An arginine, long and positively charged, stands out at this binding site, which otherwise features a glycine-rich loop and a largely nonpolar helical face. The site belongs to a bacterial DUF2620 domain-containing protein, and the binder is a 92-residue miniprotein that meets it mainly with its first and fourth helices. Every structure and every effect on binding described here is computed rather than measured.

Target sequence: MKKIVIGGQIDKNEVKDLVEKFSEGQFEIDIKSDLDAAMAVKSGQADYYVGACNTGGGGALAMALALLGRENCVTVSMPGNVMPEAEIRENVQSGKTAFGFTAQHKETVIPIIMDELKKTII

Starting binder: SLVERLIGLFIDAFVEDLAENPPFLRPYEKDIKDFLRRASRVEDEEEADRMIDEFIEELLEKFKGDPKAEEILEAMKLDMKNLVRALRKLRQ

Backbone model:
């Protein structure tokens, strides 16, 4: 079973609840500190990192960026700017493993991310 | 030490990501990195938060009248405080 770790700086319980809702039982989901979450993905103990902060980028993703590399991470929203749905889907399809967003957009971006992640499980 | 190298990498990643797009912070990238290294060494949380408030206030003055930049800087202030708290825990 694929595993998603919830990192980021804020709203971890709310993010976990949304990820769990849209996972439809297909993922194991745990909350971790940002460092432990990034380490879990780096070691292969987890498959995906999902996290929120206020800017959507470095606050949620700094440790993932440093440990996993920029090519594996994507910010899907910032204050006042949500990445178009097709682009979010393209980033999941291309194999990104770490997703950051501003907490205010969690209800918009998480369903799209999860819909695509479920399609990549075969 | 290994911990100090990791802290540097996390600060660099944080700042480089924030300066990437839109790039209005790019001219200040070095200043923000240097500041975060200093703030991350402060043990007293209230002192570090005050340093961050003052640093961001200076940037807000430079972008006064730009509501999009101001919104991002206010969000960045909060994310910087959370990062510094996490880095302090890493040293412990």
């Amino acid at each position: 079973m694929k595993k998603i770790v919830i990192g980021g700086q804020i709203d971890k319980n709310e993010v976990k609840d949304l990820v769990e809702k849209f996972s439809e039982g297909q993922f194991e989901i745990d909350i971790k500190s940002d460092l432990d979450a990034a380490m879990a993905v780096k070691s292969g103990q987890a498959d995906y990192y999902v996290g929120a902060c206020n800017t959507g980028g470095g606050g949620a993703l700094a440790m993932a960026l440093a440990l996993l590399g920029r090519e594996n991470c994507v910010t899907v929203s910032m204050p006042g700017n949500v990445m178009p749905e097709a682009e979010i889907r393209e980033n999941v399809q291309s194999g990104k493993t770490a997703f950051g967003f501003t907490a205010q957009h969690k209800e918009t971006v998480i369903p799209i991310i999860m819909d695509e992640l479920k399609k990549t499980i075969i | 030490s290994l911990v100090e190298r990791l802290i540097g990498l996390f600060i660099d990643a944080f700042v480089e990501d924030l300066a990437e797009n839109p790039p209005f912070l790019r001219p200040y990238e070095k200043d923000i990195k240097d500041f975060l290294r200093r703030a991350s060494r402060v043990e007293d949380e209230e002192e570090a938060d005050r340093m961050i408030d003052e640093f961001i206030e200076e940037l807000l003055e430079k972008f006064k009248g730009d509501p999009k930049a101001e919104e991002i800087l206010e969000a960045m202030k909060l994310d910087m405080k959370n990062l510094v708290r996490a880095l302090r825990k890493l040293r412990q």

Each variant is made from the running best and compared with it. Substitutions always refer to the binder.

Would Phe10Tyr be a step backward for this binder? Yes, predicted binding worsens. In the first helix, Phe10 rests against the target's Leu35, Met63 and Ala66. Tyrosine hydrogen-bonds to the target's Asp34 and touches Ala62 and Met63, but leaves Leu35 and Ala66. The new polar bond apparently does not repay the lost nonpolar fit.

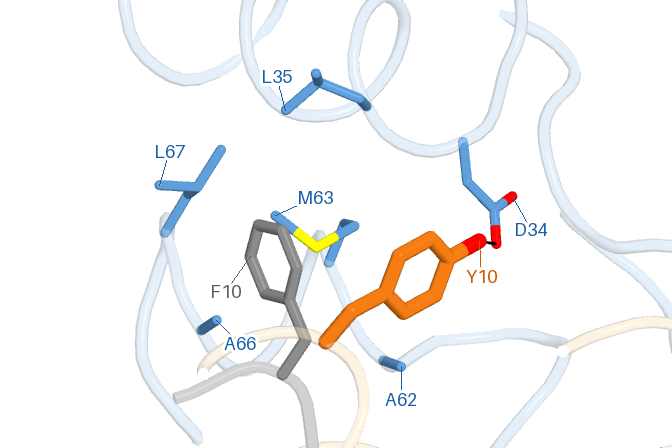
Phe10Tyr, with the old side chain in gray, the new one in orange and target residues, including Asp34, Leu35, Met63 and Ala66, in blue. Dashes in these pictures mark polar contacts in a single prediction; the description keeps to bonds found in a majority of the models.

If the running best acquires Phe10Trp and Leu83Met, which way does binding move? Downward, the model predicts. Tryptophan lies against the target's Asp34 and Met63, again missing Leu35 and Ala66, and the binder's Phe14 loses the target's Ala62. Position 83, in the fourth helix, only grazes the target's Gln9 before and after. The bulkier ring is the likelier cause, though the two changes are not separated.

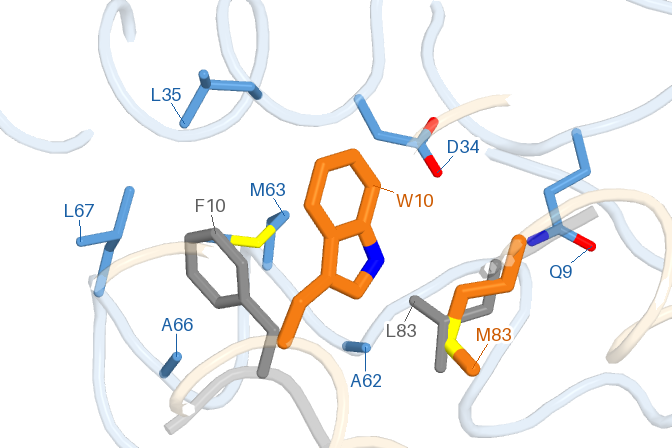
Phe10Trp and Leu83Met, with target residues including Gln9, Asp34, Leu35 and Met63.

Does Phe10Met leave the binder binding better or worse than the running best? Worse, by prediction. Of the target residues that phenylalanine touches, methionine keeps only Met63. The binder's Leu6 gains contact with the target's Met63 and Leu67, but this seems not to compensate. Being hydrophobic is probably not enough here, and the flat ring's shape matters too.

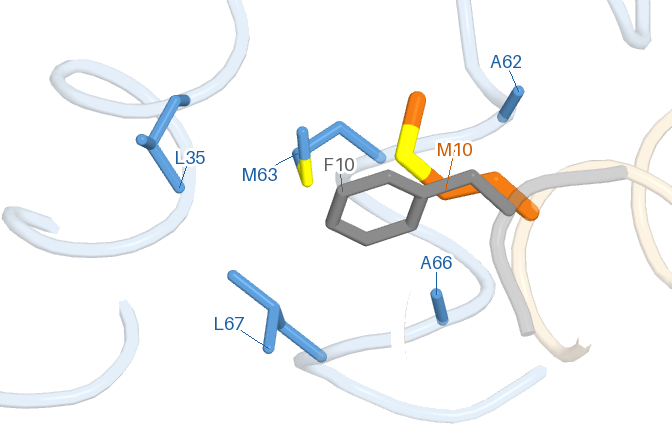
Phe10Met, with the target's Leu35, Ala62, Met63, Ala66 and Leu67.

What does Leu83His do to binding? It is predicted to impair it. Where leucine hardly reaches the target's Gln9, histidine hydrogen-bonds to it and also touches Gly59. However, the binder's Phe10 trades the target's Leu35 and Ala66 for Ala62, which Phe14 loses. A local polar gain appears to unseat the aromatic residues of the first helix.

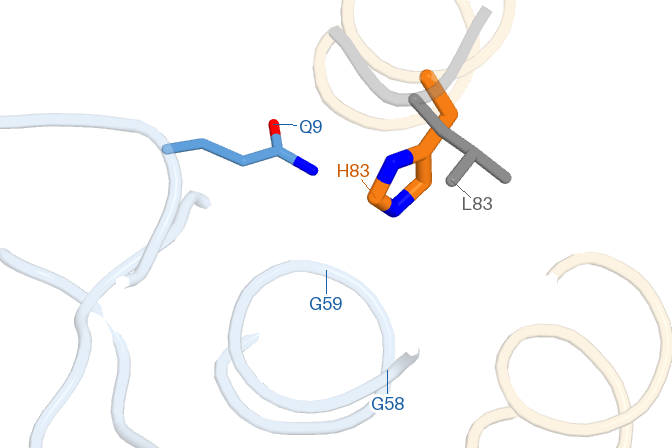
Leu83His, with the target's Gln9, Gly58 and Gly59.

What is the verdict on Glu16Arg with Leu78Phe: tighter, looser or the same? Looser, as modelled. In the first helix, Arg16 puts a positive charge near the target's Arg70, and the binder's Asp17 loses its salt bridge to that residue. In the fourth helix, Phe78 only brushes the target's Asn54, which leucine sits against. Either change could be responsible.

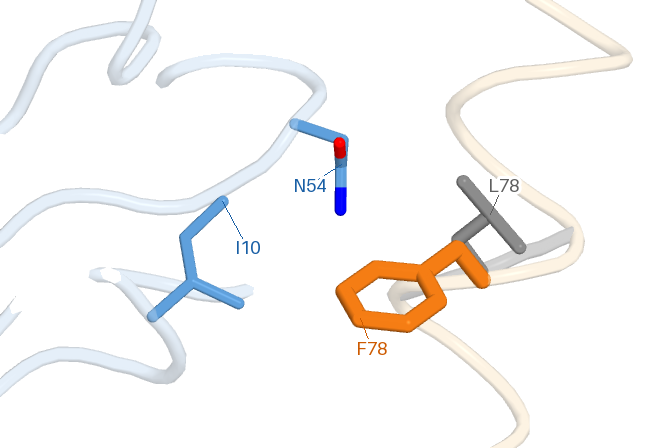
Leu78Phe, with the target's Ile10 and Asn54.

How do Glu20Arg and Pro22Leu alter the way the binder recognises the target? Predicted recognition improves, and this variant becomes the running best. In the loop after the first helix, Leu22 settles against the target's Met78, which proline scarcely reaches. Arg20 lies along the target's Arg70 despite their like charges, and the salt bridges from binder positions 17 and 20 both disappear. The new hydrophobic contact plausibly outweighs that loss, but neither substitution is tested alone.

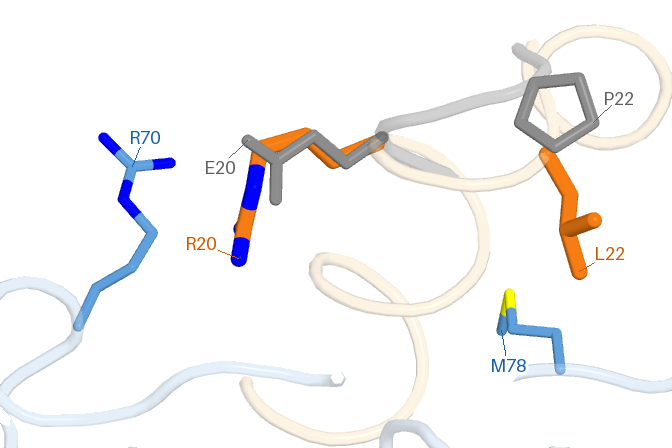
Glu20Arg and Pro22Leu, with the target's Arg70 and Met78.

Would Ala86Glu set the binder back? No, in the model it is more like standing still, and the running best is kept. This fourth-helix position makes only glancing contact with the target's Met63 as either residue, so the added charge seems to find little to act on.

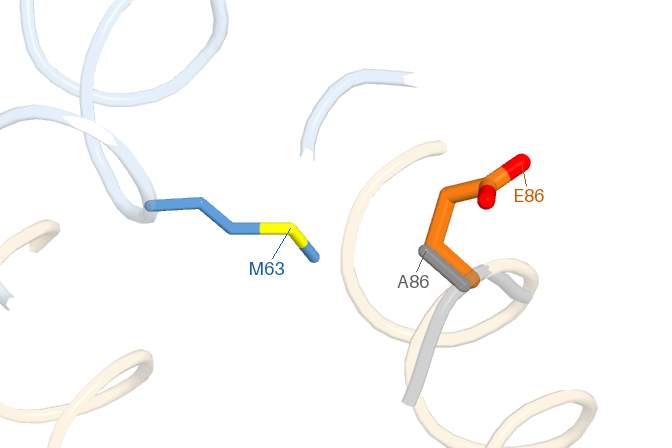
Ala86Glu, with the target's Met63.

Suppose the running best acquires Asn21Leu and Asp79Asn: where does binding go? Steeply downward, by prediction. The model cannot place this variant on the target with confidence, so its contacts are unknown. In the running best, Asn21 ends the first helix beside the target's Met78, while Asp79 in the fourth helix hydrogen-bonds to the backbones and side chains of the target's Asn54 and Thr55. A carboxylate suits such a cluster of donors, and an amide may not, although Leu21 could also contribute.

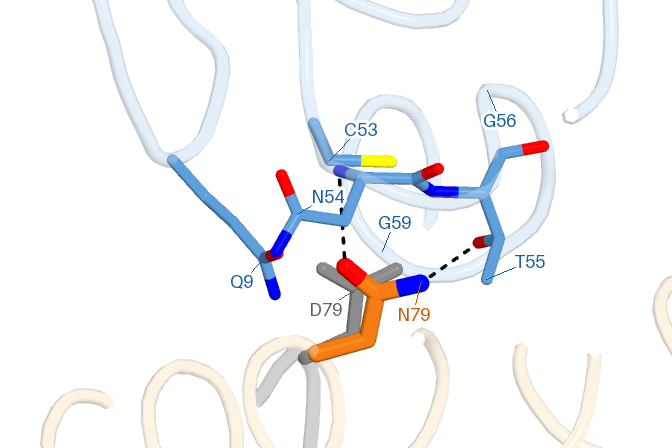
Asp79Asn, with target residues including Gln9, Cys53, Asn54 and Thr55.

Is binding better or worse with Phe14Trp and Leu78Lys? Worse, the calculation suggests. Trp14 covers the target's Gly58, Gly59 and Ala62 just as phenylalanine does, and Lys78 still meets the target's Asn54. Elsewhere, the binder's Ala13 loses the target's Ala62, Asp79 loses its backbone hydrogen bond to the target's Gln9, and Met76 gains the target's Thr55. This hints at a shifted fit that cannot be assigned to either substitution.

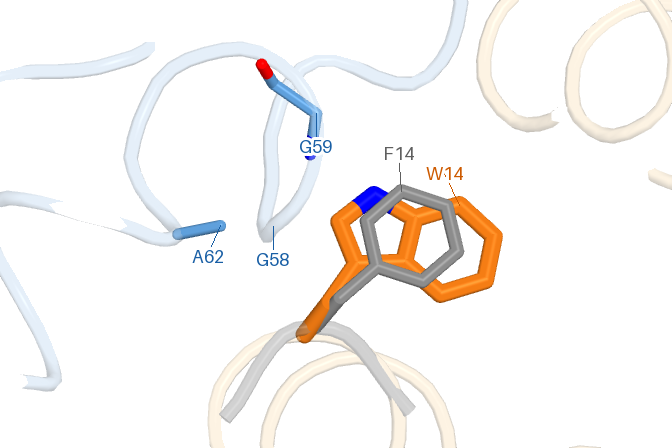
Phe14Trp, with the target's Gly58, Gly59 and Ala62.

What effect does Leu18Pro have on binding? It is predicted to impair it severely, and no reliable binding arrangement emerges. Leu18 lies within the first helix and leans on the target's Thr55. Proline is shorter and cannot donate a backbone hydrogen bond, so it probably both removes that contact and distorts the helix.

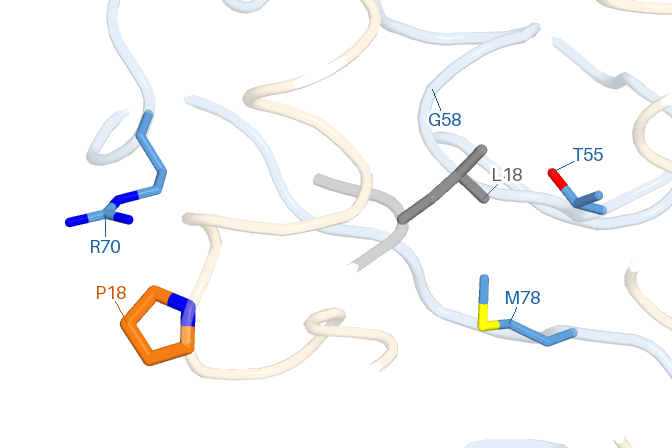
Leu18Pro, laid onto the earlier design's pose, with the target's Thr55, Gly58, Arg70 and Met78.

Is binding tighter, looser or the same with Ala86Arg? About the same, as computed, so the substitution is not kept. Arginine reaches beyond alanine to form a salt bridge with the target's Asp34 and rest on Met63. These contacts do not explain the flat result, though salt bridges exposed to water often contribute little.

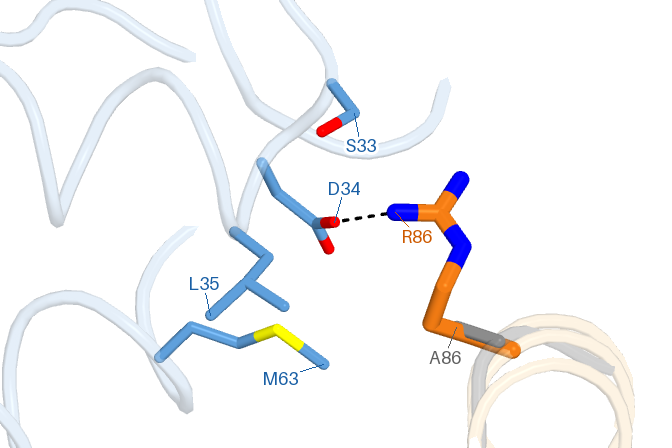
Ala86Arg, with the target's Ser33, Asp34, Leu35 and Met63.

How does recognition change with Leu22Tyr and Asp79Ser? It worsens sharply in the model. Tyr22 stays on the target's Met78 and adds a hydrogen bond to the backbone of Thr55. Ser79 bonds to the target's Gln9 and Thr55, but gives up the bonds to Asn54 and to the Thr55 backbone. Both variants that replace Asp79 fare very poorly, which points to the aspartate, although each carries a second change.

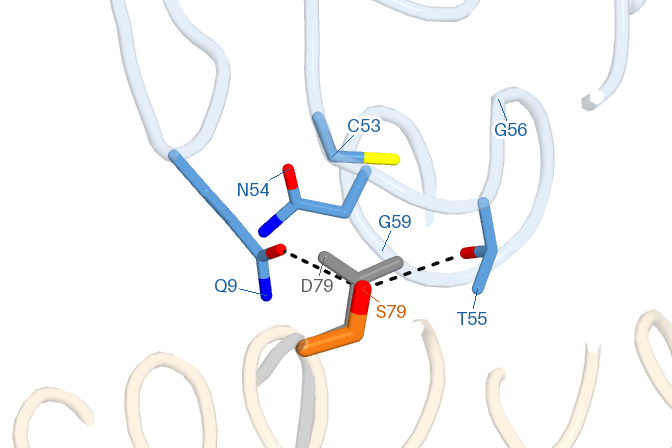
Asp79Ser, with target residues including Gln9, Asn54, Thr55 and Gly59.

Would Asp17Glu be a step backward? No, it is a predicted step forward, and this variant becomes the running best. In the first helix, Asp17 hydrogen-bonds to the backbone of the target's Gly58 and touches Leu65. Glutamate gives up that bond but lies along the target's Gly57, Gly58 and Leu65, hydrogen-bonds to Thr75 and restores a salt bridge to Arg70. The extra methylene seems to bring the same charge within reach of better partners.

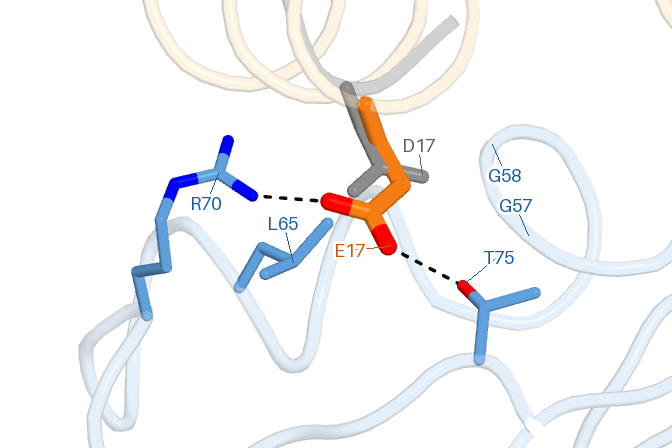
Asp17Glu, with the target's Gly57, Gly58, Leu65, Arg70 and Thr75.

If Glu71Gln and Ile72His are added, which way does binding move? Probably nowhere: the prediction stays flat and the running best stands. Both fourth-helix positions touch the target's Pro79 before and after, and contacts elsewhere shift only a little. This edge of the interface seems to accept different chemistries.

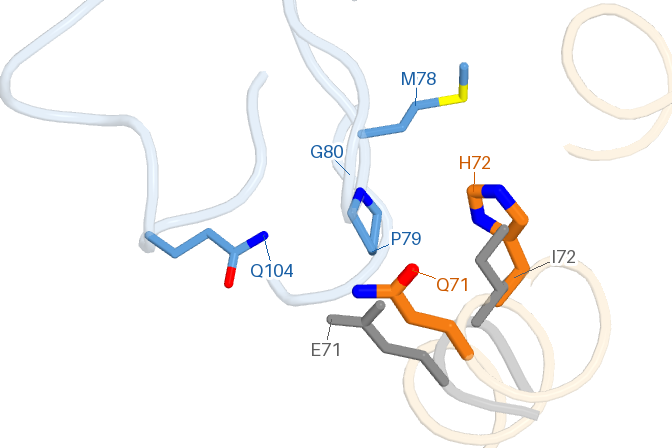
Glu71Gln and Ile72His, with the target's Met78, Pro79, Gly80 and Gln104.

Does Leu90Met leave binding better or worse? Neither, since predicted binding looks about equal, and the substitution is not adopted. Near the end of the fourth helix, methionine reaches the target's Leu35, which leucine only skims. The contact may be too peripheral to matter.

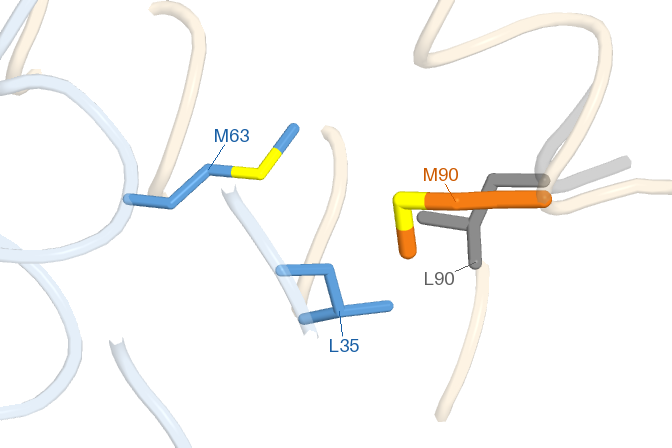
Leu90Met, with the target's Leu35 and Met63.

What do Leu9Ala and Ile72His do to binding? They leave it essentially unchanged in the model, and neither is carried forward. Position 9 in the first helix is only marginally in contact with the target's Ala66 either way, and His72 keeps isoleucine's contact with the target's Pro79. Neither original side chain appears essential.

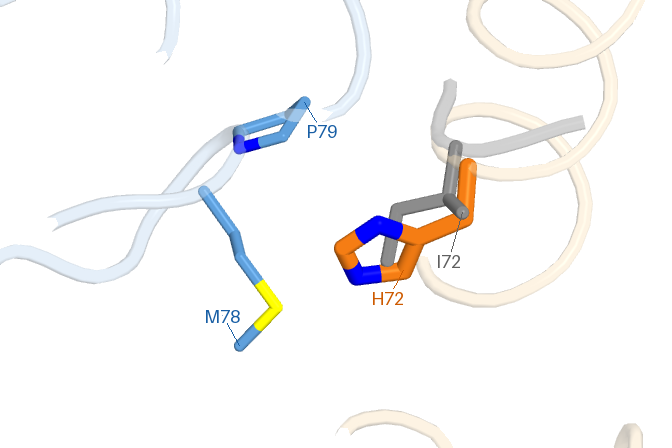
Ile72His, with the target's Met78 and Pro79.

The best design overall carries Asp17Glu, Glu20Arg and Pro22Leu. It is predicted to bind far better than the starting binder, and its interface is modelled with confidence.

Final binder: SLVERLIGLFIDAFVEELARNLPFLRPYEKDIKDFLRRASRVEDEEEADRMIDEFIEELLEKFKGDPKAEEILEAMKLDMKNLVRALRKLRQ

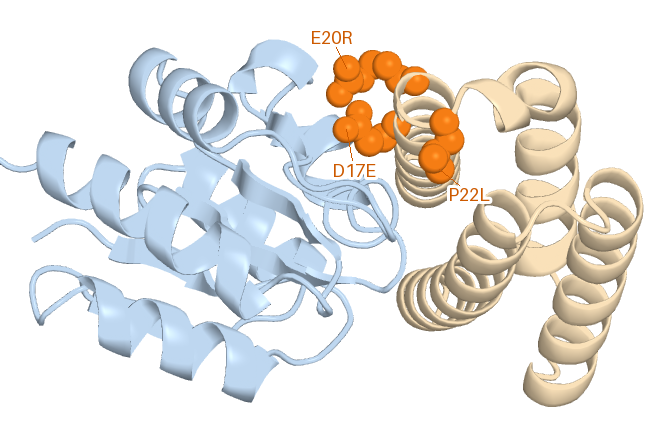
The final complex, with the target in pale blue, the binder in pale orange and the side chains that differ from the start as orange spheres.

The predictions favor a binder with phenylalanine at position 10, spanning the target's Leu35, Met63 and Ala66, and an intact first helix that lays Phe14 over the target's glycine loop and Leu18 against its Thr55. They favor glutamate at position 17, long enough to reach the target's Arg70 and Thr75. On evidence from paired changes, they also favor aspartate at position 79 to bond with the target's Asn54 and Thr55, and leucine at position 22 against the target's Met78, accompanied by Arg20. Binder positions 9, 71, 72, 86 and 90 tolerate the changes tried. What they discourage is proline within the first helix, replacing Asp79, and polar contacts gained at the cost of Phe10's nonpolar seat.